Fitting a helical minibinder to a Methanobacterium phosphoserine phosphatase

This site on a phosphoserine phosphatase from Methanobacterium posed a problem of mixed chemistry. Its long helices present aliphatic and aromatic side chains among histidines, acids and bases, so a binder must cover nonpolar surface without leaving polar groups short of partners.

Target sequence: MARTRRYLNNLPNITRIKDLAHDILDYELKLDQAKQERSRIKNEILALETKLIARERGEYSPKREKTRMKLNNFSDDLVATDKKINDLKRNISDSKSMVNDEIREGLSKIYKKAKLERDEGLKDLIRHQNLADEAHNKFANSSPEEAPQYHHQWISNVQRVIEDEERIERSEKELEAIKRVYRLEFG

Starting minibinder sequence: MTKEEEPEEFRKASKEKMLLLLEAAAEVMEKYIKALKKSGGDDDDSNKELKELKEELDELNQELQEIQAPRVKRWLEYIEEEEEEE

Here is the predicted structure of the unmutated complex.
């Protein structure tokens, strides 16, 4: 889990991901405020409906008509607030989808880079192995005075093969770690 | 065929064996250089020693190749299998 957060925090597009996360937090704050306003409006409607029920026992009056006008206004406000809530929920959902797309793209970029480094290491390993074989063949056919020179070339290229294998192993560990992060996020 | 990682202990043992073979080759080459410096004229004993030391170095290289060639092959097969699964 600590390695997963390390990879996510170090993606090449982390600034864009953080900007989108900030947008989501802003939408969530606005959604909470809109839900609070809806609750306030619903309470006002309930109070006005209670007044209308009590006045149905009496005659029609200007006071009852004023209450109905207020009720109609709050009912319109409730519809508008419900629409705003639905729009905010959609914006949050869309923004979360965009975060996932950016994470996926960032992981793809570091995966491709690590894969290229692994493949380059393998090409280097094969080339150095061939050079080691060539140096040994020259050593086998060399004069006594030439032999140390070709032995040195042989040893140097064997050491490079060992170094190349370490490069490949490091790149393979990186690729596996990136694959693990991808599966944890999207699997 | 399933993809399985080589045990870390096997990879470590193979690298250690290669490093020991490289050290052995350095020791044989020191003997070779000493024998070369002693060869100042027509000296059959020095020429015989040089030949024997070269053969020993050739055997060490063959041991190194026996360790490394299968490792290169396994890397190539592993990478190709991984790419096919992607």
């Amino acid at each position: 889990m600590a390695r997963t957060r390390r990879y996510l925090n170090n993606l090449p597009n982390i600034t864009r991901i953080k900007d989108l996360a900030h947008d989501i937090l802003d939408y969530e704050l606005k959604l909470d405020q809109a839900k609070q306003e809806r609750s306030r409006i619903k309470n006002e409607i309930l109070a006005l409906e209670t007044k209308l029920i009590a006045r149905e026992r009496g005659e029609y009056s200007p006071k009852r008509e004023k209450t109905r006008m207020k009720l109609n206004n709050f009912s319109d406000d409730l519809v508008a607030t419900d629409k705003k809530i639905n729009d905010l929920k959609r914006n949050i959902s869309d923004s979360k989808s965009m975060v996932n797309d950016e994470i996926r793209e960032g992981l793809s970029k570091i995966y491709k880079k690590a894969k290229l480094e692994r493949d380059e290491g393998l090409k280097d390993l094969i080339r150095h192995q061939n050079l080691a074989d060539e140096a040994h063949n020259k050593f086998a056919n060399s004069s006594p005075e030439e032999a140390p020179q070709y032995h040195h070339q042989w040893i140097s290229n064997v050491q490079r093969v060992i170094e190349d294998e370490e490069r490949i192993e490091r790149s393979e560990k990186e690729l596996e770690a990136i694959k693990r992060v991808y599966r944890l996020e999207f699997g | 065929m399933t993809k399985e990682e080589e045990p870390e202990e096997f990879r470590k043992a193979s690298k250690e064996k290669m490093l020991l073979l490289l050290e052995a080759a350095a020791e044989v080459m020191e003997k070779y250089i000493k024998a070369l410096k002693k060869s100042g004229g027509d000296d059959d004993d020095s020429n015989k020693e040089l030949k024997e030391l070269k053969e020993e170095l050739d055997e060490l290289n063959q041991e190194l190749q026996e360790i490394q060639a299968p490792r290169v092959k396994r890397w190539l097969e592993y990478i190709e299998e991984e790419e096919e699964e992607e």

All structures and outcomes here were computed, with predicted complexes judged at their interface, and none was measured. Below, residues numbered up to 86 belong to the binder, and those from 111 upward to the target. The starting design, which laid two helices along the site, served as the first lead.

The first step, Asp58His/Gln68Glu/Glu82Ala, left computed binding about where it was. His58 added a hydrogen bond to His136, while Glu68 still lay against Val161 but brought its charge close to Glu165. Ala82 gave up salt bridges to Arg118 and Lys179, along with an unfavorable approach to Glu172. Gains and losses may have cancelled, and the lead stayed unchanged.

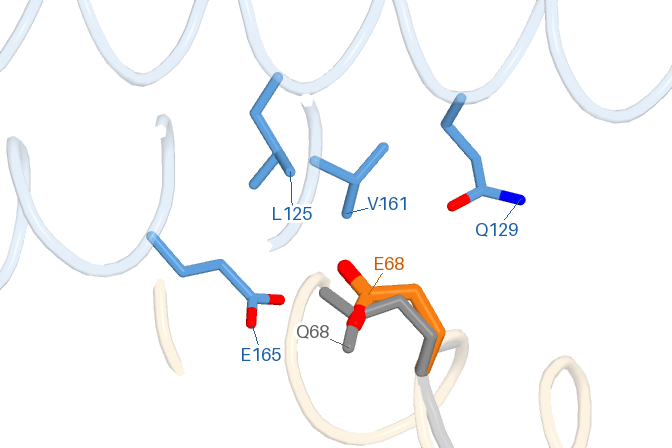
Gln68Glu beside the target's Leu125, Gln129, Val161 and Glu165, with the old side chain gray, the new one orange and target residues blue, as in all the close-ups. These views use one predicted model apiece and draw its polar contacts as dashes; the description keeps to bonds found in a majority of the models.

With Lys54Met/Arg71His, computed binding went down sharply. Lys54 had hydrogen-bonded to the backbone of Phe139, Ala140 and Ser142, where a target helix ends and exposed carbonyls welcome a donor. Methionine has no such donor and kept only the packing on Phe139. Meanwhile, the shorter His71 lost the arginine's salt bridge to Glu165. Either loss could have been costly, and the pair was dropped.

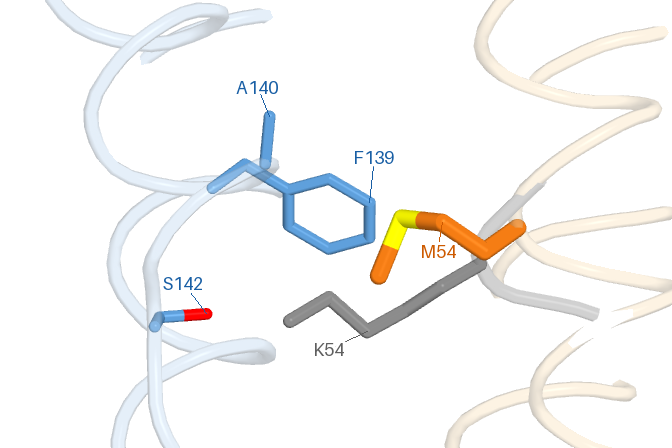
Lys54Met with the target's Phe139, Ala140 and Ser142.

Lys54Arg/Leu57Gln/Glu83Ser scored level with the current lead and was not kept. Arginine, also a donor, bonded to the backbone of Phe139, Ser142 and Ser143. Gln57 retained the leucine's contacts with Phe139 and His151 and added a hydrogen bond to the latter. Position 83 had no steady partner before or after.

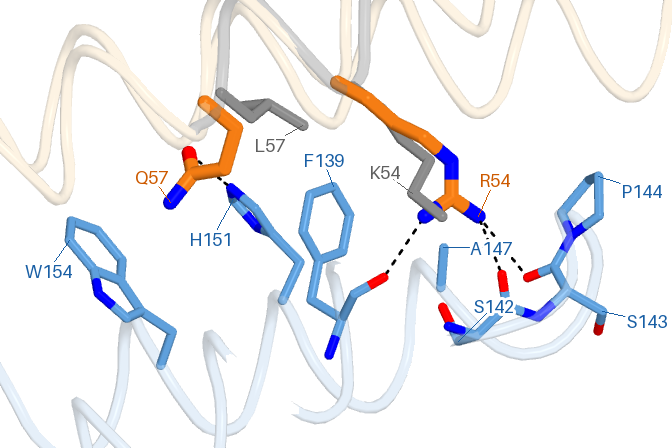
Lys54Arg and Leu57Gln near the target's Phe139, Ser142, Ser143, His151 and Trp154.

Leu60Val/Ile79Glu also made no real difference to the score. Leu60 had only grazed Trp154, so valine had little to lose. Glu79 stayed against Leu122, but lost the isoleucine's packing on Arg118 and sat near the like-charged Asp119. This end of the interface seemed forgiving, and the starting design remained the lead.

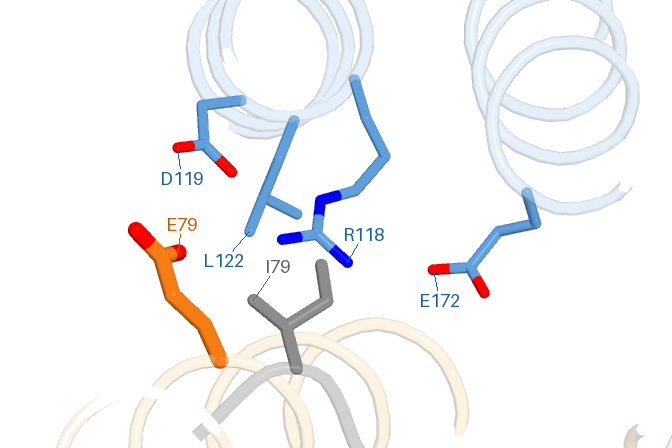
Ile79Glu among the target's Arg118, Asp119, Leu122 and Glu172.

Computed binding went up with Asp58Ile/Gln65Met/Gln68Leu. Asp58 had rested against His136, whereas Ile58 packed on Phe139 and Ala140. Met65 traded a hydrogen bond to Asp133 for packing against Asp133 and Trp154, and Leu68 offered Val161 a wholly nonpolar neighbor. Burying hydrocarbon in place of polar groups, which are costly to strip of water, probably helped, although the three contributions could not be separated. This design became the current lead.

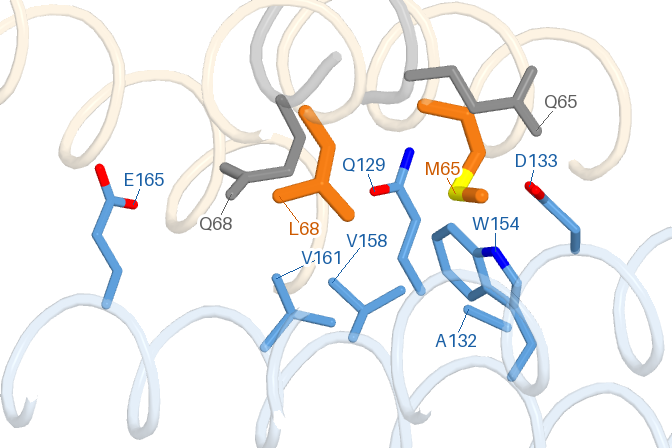
Gln65Met and Gln68Leu facing the target's Asp133, Trp154, Val161 and their neighbors.

Met18Lys/Leu36Tyr/Asn61Leu scored far below that lead and was discarded. Lys18 kept the contact with Ile162 and gained a salt bridge to Glu165, and Tyr36 lay on Pro144 as leucine had. Leu61 added Phe139 to its neighbors His136 and Trp154, but could not make the asparagine's hydrogen bond to His136. Elsewhere, Leu22 came away from Trp154 and Val158. Leaving a covered histidine without its partner may have hurt, as may the looser packing of the first helix.

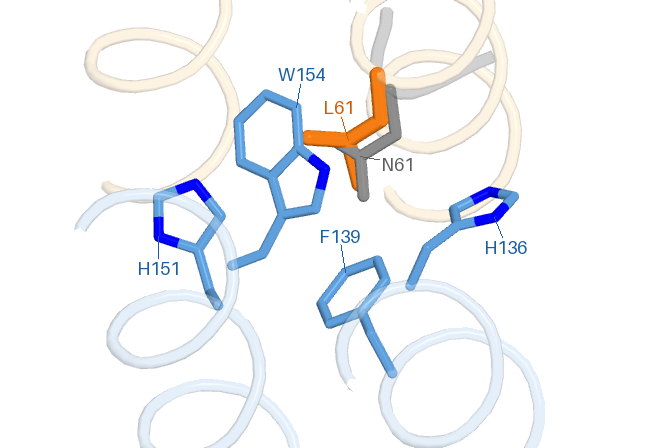
Asn61Leu amid the target's His136, Phe139, His151 and Trp154.

Asn61His/Val72Leu was superior by the score and took over as the current lead. His61 preserved the hydrogen bond to His136, added one to His151, and packed against His136, Phe139 and Trp154. An imidazole plausibly suits this cluster because it offers both a flat ring and polar nitrogens. Val72 had reached only Leu125, while the longer leucine also met Ile126 and Gln129. Either substitution, or both, could account for the gain.

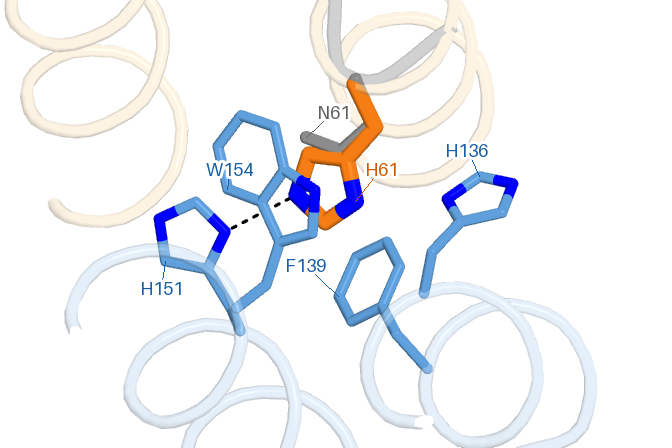
Asn61His with the target's His136, Phe139, His151 and Trp154.

Leu57Phe/Leu64Asn sent computed binding steeply down and was set aside. Phe57 touched His151 as well as Phe139. Asn64 hydrogen-bonded to Gln129 and stayed against Trp154, but lost the leucine's contact with Val158. The binder also shifted on the target, separating Leu22 from Trp154 and Met29 from Phe139. The bulkier ring may have crowded the interface, or the amide may have been a poor match for a nonpolar patch.

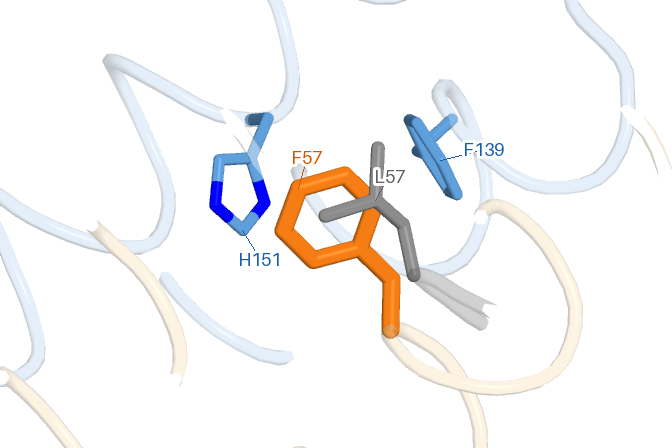
Leu57Phe next to the target's Phe139 and His151.

Glu49Arg/Lys54His scored about the same as the current lead, which was retained. Neither residue at position 49 made a lasting contact. His54 still packed on Phe139 and Ala140, but of the lysine's hydrogen bonds it kept only the one to the Phe139 backbone. The full network was apparently dispensable.

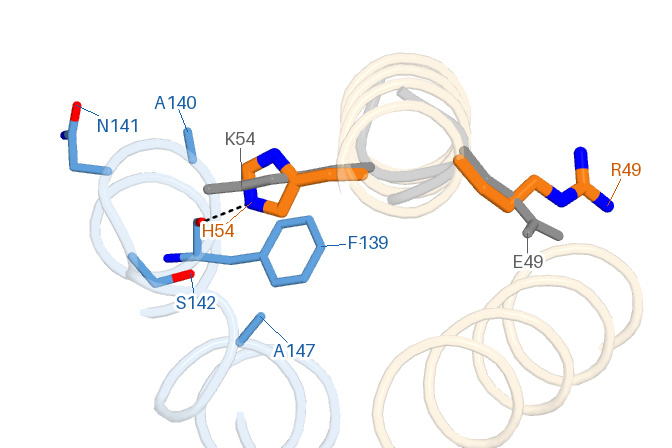
Lys54His and Glu49Arg, drawn with the target's Phe139, Ala140, Asn141, Ser142 and Ala147.

Met65His/Glu86Trp left the score essentially unmoved and was not adopted. In the current lead, Met65 lay on Asp133 and His136. Histidine instead packed on Ala132, Asp133 and Trp154, hydrogen-bonding to the last two. At the binder's tip, Trp86 exchanged a hydrogen bond to Tyr111 and salt bridges to Lys115 and Lys179 for packing across Tyr111, Lys179 and Tyr182. Polar and nonpolar contacts seemed to stand in for one another here.

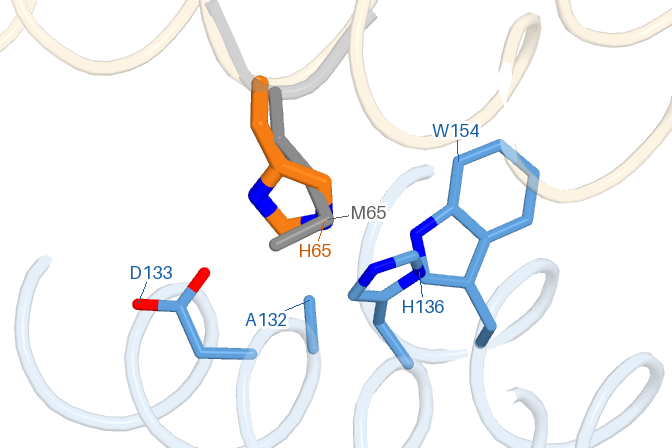
Met65His near the target's Ala132, Asp133, His136 and Trp154.

After Lys3Leu/Lys54His/Leu76Arg, computed binding held steady, and so did the lead. Position 3 had no stable contact in either form, and His54 again held the Phe139 backbone. Arg76 left Leu122 for Ile126, where the aliphatic stretch of its side chain may have stood in for leucine.

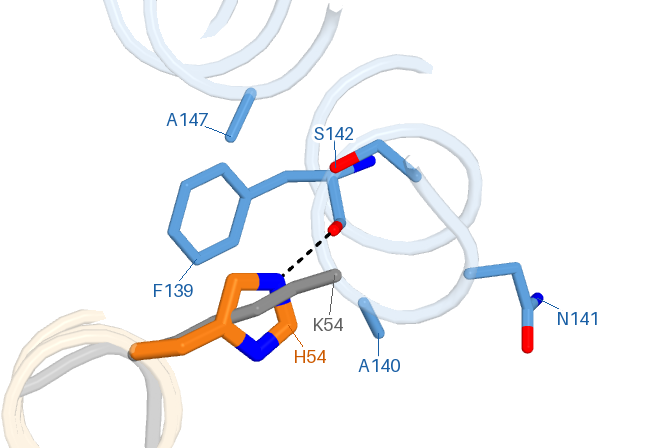
Lys54His alongside the target's Phe139, Ala140, Asn141, Ser142 and Ala147.

Met18Gln/Ala25Val/Leu50Phe came out even with the current lead and was not carried forward. Gln18 kept the methionine's contact with Ile162. Val25 and Phe50 turned glancing approaches into packing on Trp154 and Pro144, respectively. However, Leu22 lost Trp154 and Val158, and Lys15 lost its salt bridge to Glu166, so the added bulk may simply have redistributed contact.

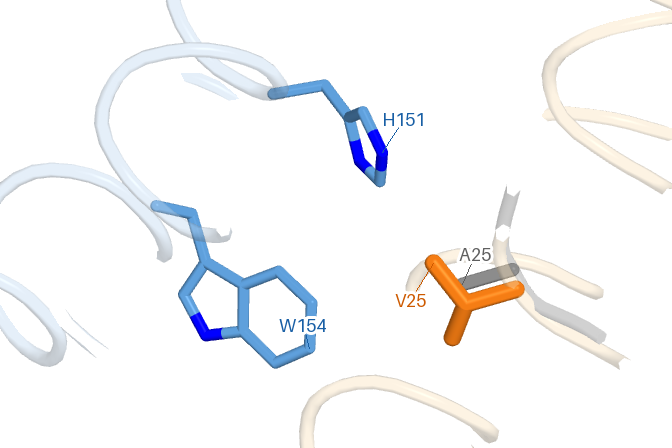
Ala25Val opposite the target's His151 and Trp154.

Ile33Glu/Lys54His/Leu64Val scored neither above nor below the current lead, which stood. Ile33 had only brushed Pro148, whereas glutamate packed on it and hydrogen-bonded to His152. His54 behaved as before. Val64 preserved both of the leucine's contacts, Trp154 and Val158, which suggested that a smaller side chain could serve here if it stayed nonpolar.

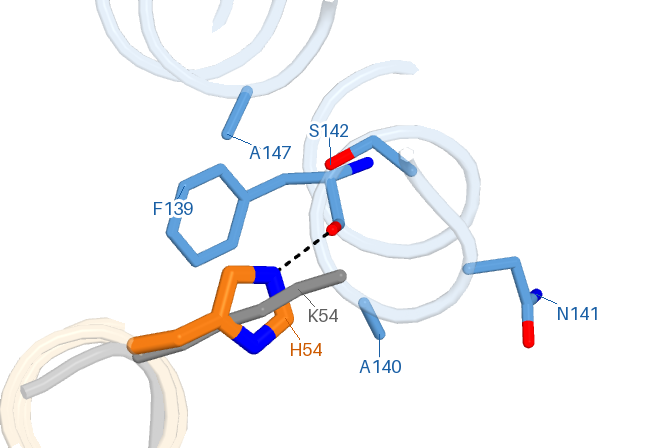
Lys54His by the target's Phe139, Ala140 and Ser142.

Computed binding was likewise little changed by Lys54His/Glu82Lys, and the pair was not taken up. His54 once more kept its backbone hydrogen bond. Glu82 had paired with Arg118 and Lys179 while lying near Glu172 and Glu176, and lysine paired with Glu176 instead. With both signs of charge nearby, either residue could find a partner.

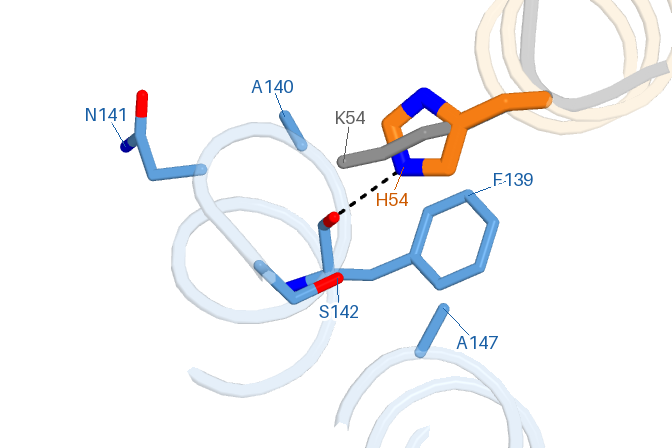
Lys54His with the target's Phe139 to Ser142 and Ala147.

Ala25Ser/Leu72Met matched the current lead by the score without displacing it. Ser25, like alanine, made only marginal contact around His151 and Trp154. Met72 covered the same Leu125, Ile126 and Gln129 as leucine, consistent with a patch that accepts more than one long nonpolar side chain.

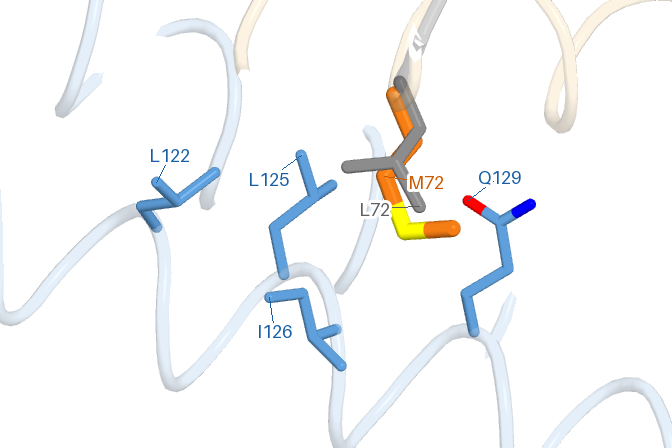
Leu72Met against the target's Leu122, Leu125, Ile126 and Gln129.

The best design overall therefore carried Asp58Ile/Asn61His/Gln65Met/Gln68Leu/Val72Leu, all on the second helix. It scored far above the start, and its interface was predicted with confidence.

Final minibinder sequence: MTKEEEPEEFRKASKEKMLLLLEAAAEVMEKYIKALKKSGGDDDDSNKELKELKEELIELHQELMEILAPRLKRWLEYIEEEEEEE

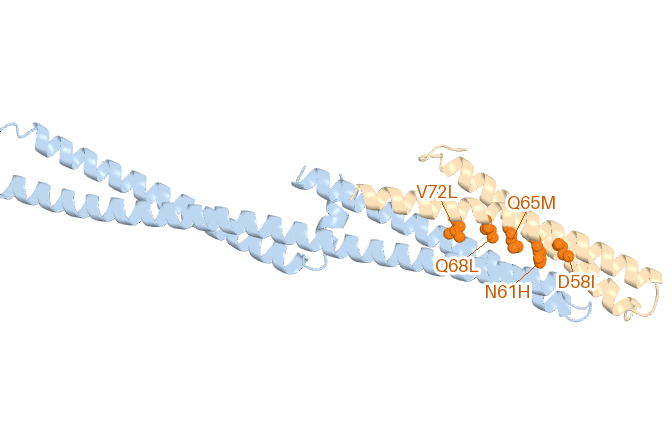
The whole final complex, with the target pale blue, the binder pale orange and side chains that differ from the start as orange spheres.

For this target, the predictions favor a largely nonpolar second helix with a few well-placed polar groups, bearing in mind that no substitution was tested alone. They favor isoleucine at 58 over Phe139 and Ala140, leucine or valine at 64 on Trp154 and Val158, leucine at 68 near Val161, and leucine or methionine at 72 on Leu125 and Ile126. Position 65 can take methionine or histidine. Position 61 appears best served by histidine, which both packs and hydrogen-bonds between His136 and His151. Position 54 seems to need a donor for the Phe139 backbone, whether lysine, arginine or histidine. The lead also kept Arg71 paired with Glu165, and Leu22, Met29 and Tyr32 of the first helix on the surface running from Val158 to Pro144.

The predictions argue for caution with the changes found in the large drops: removing hydrogen bonding at 54 or 61, breaking the salt bridge at 71, and placing a bulky ring at 57 or a polar amide at 64. Lysine at 18 and tyrosine at 36 remain suspect by association. Changing charges near the binder's ends brought no computed gain.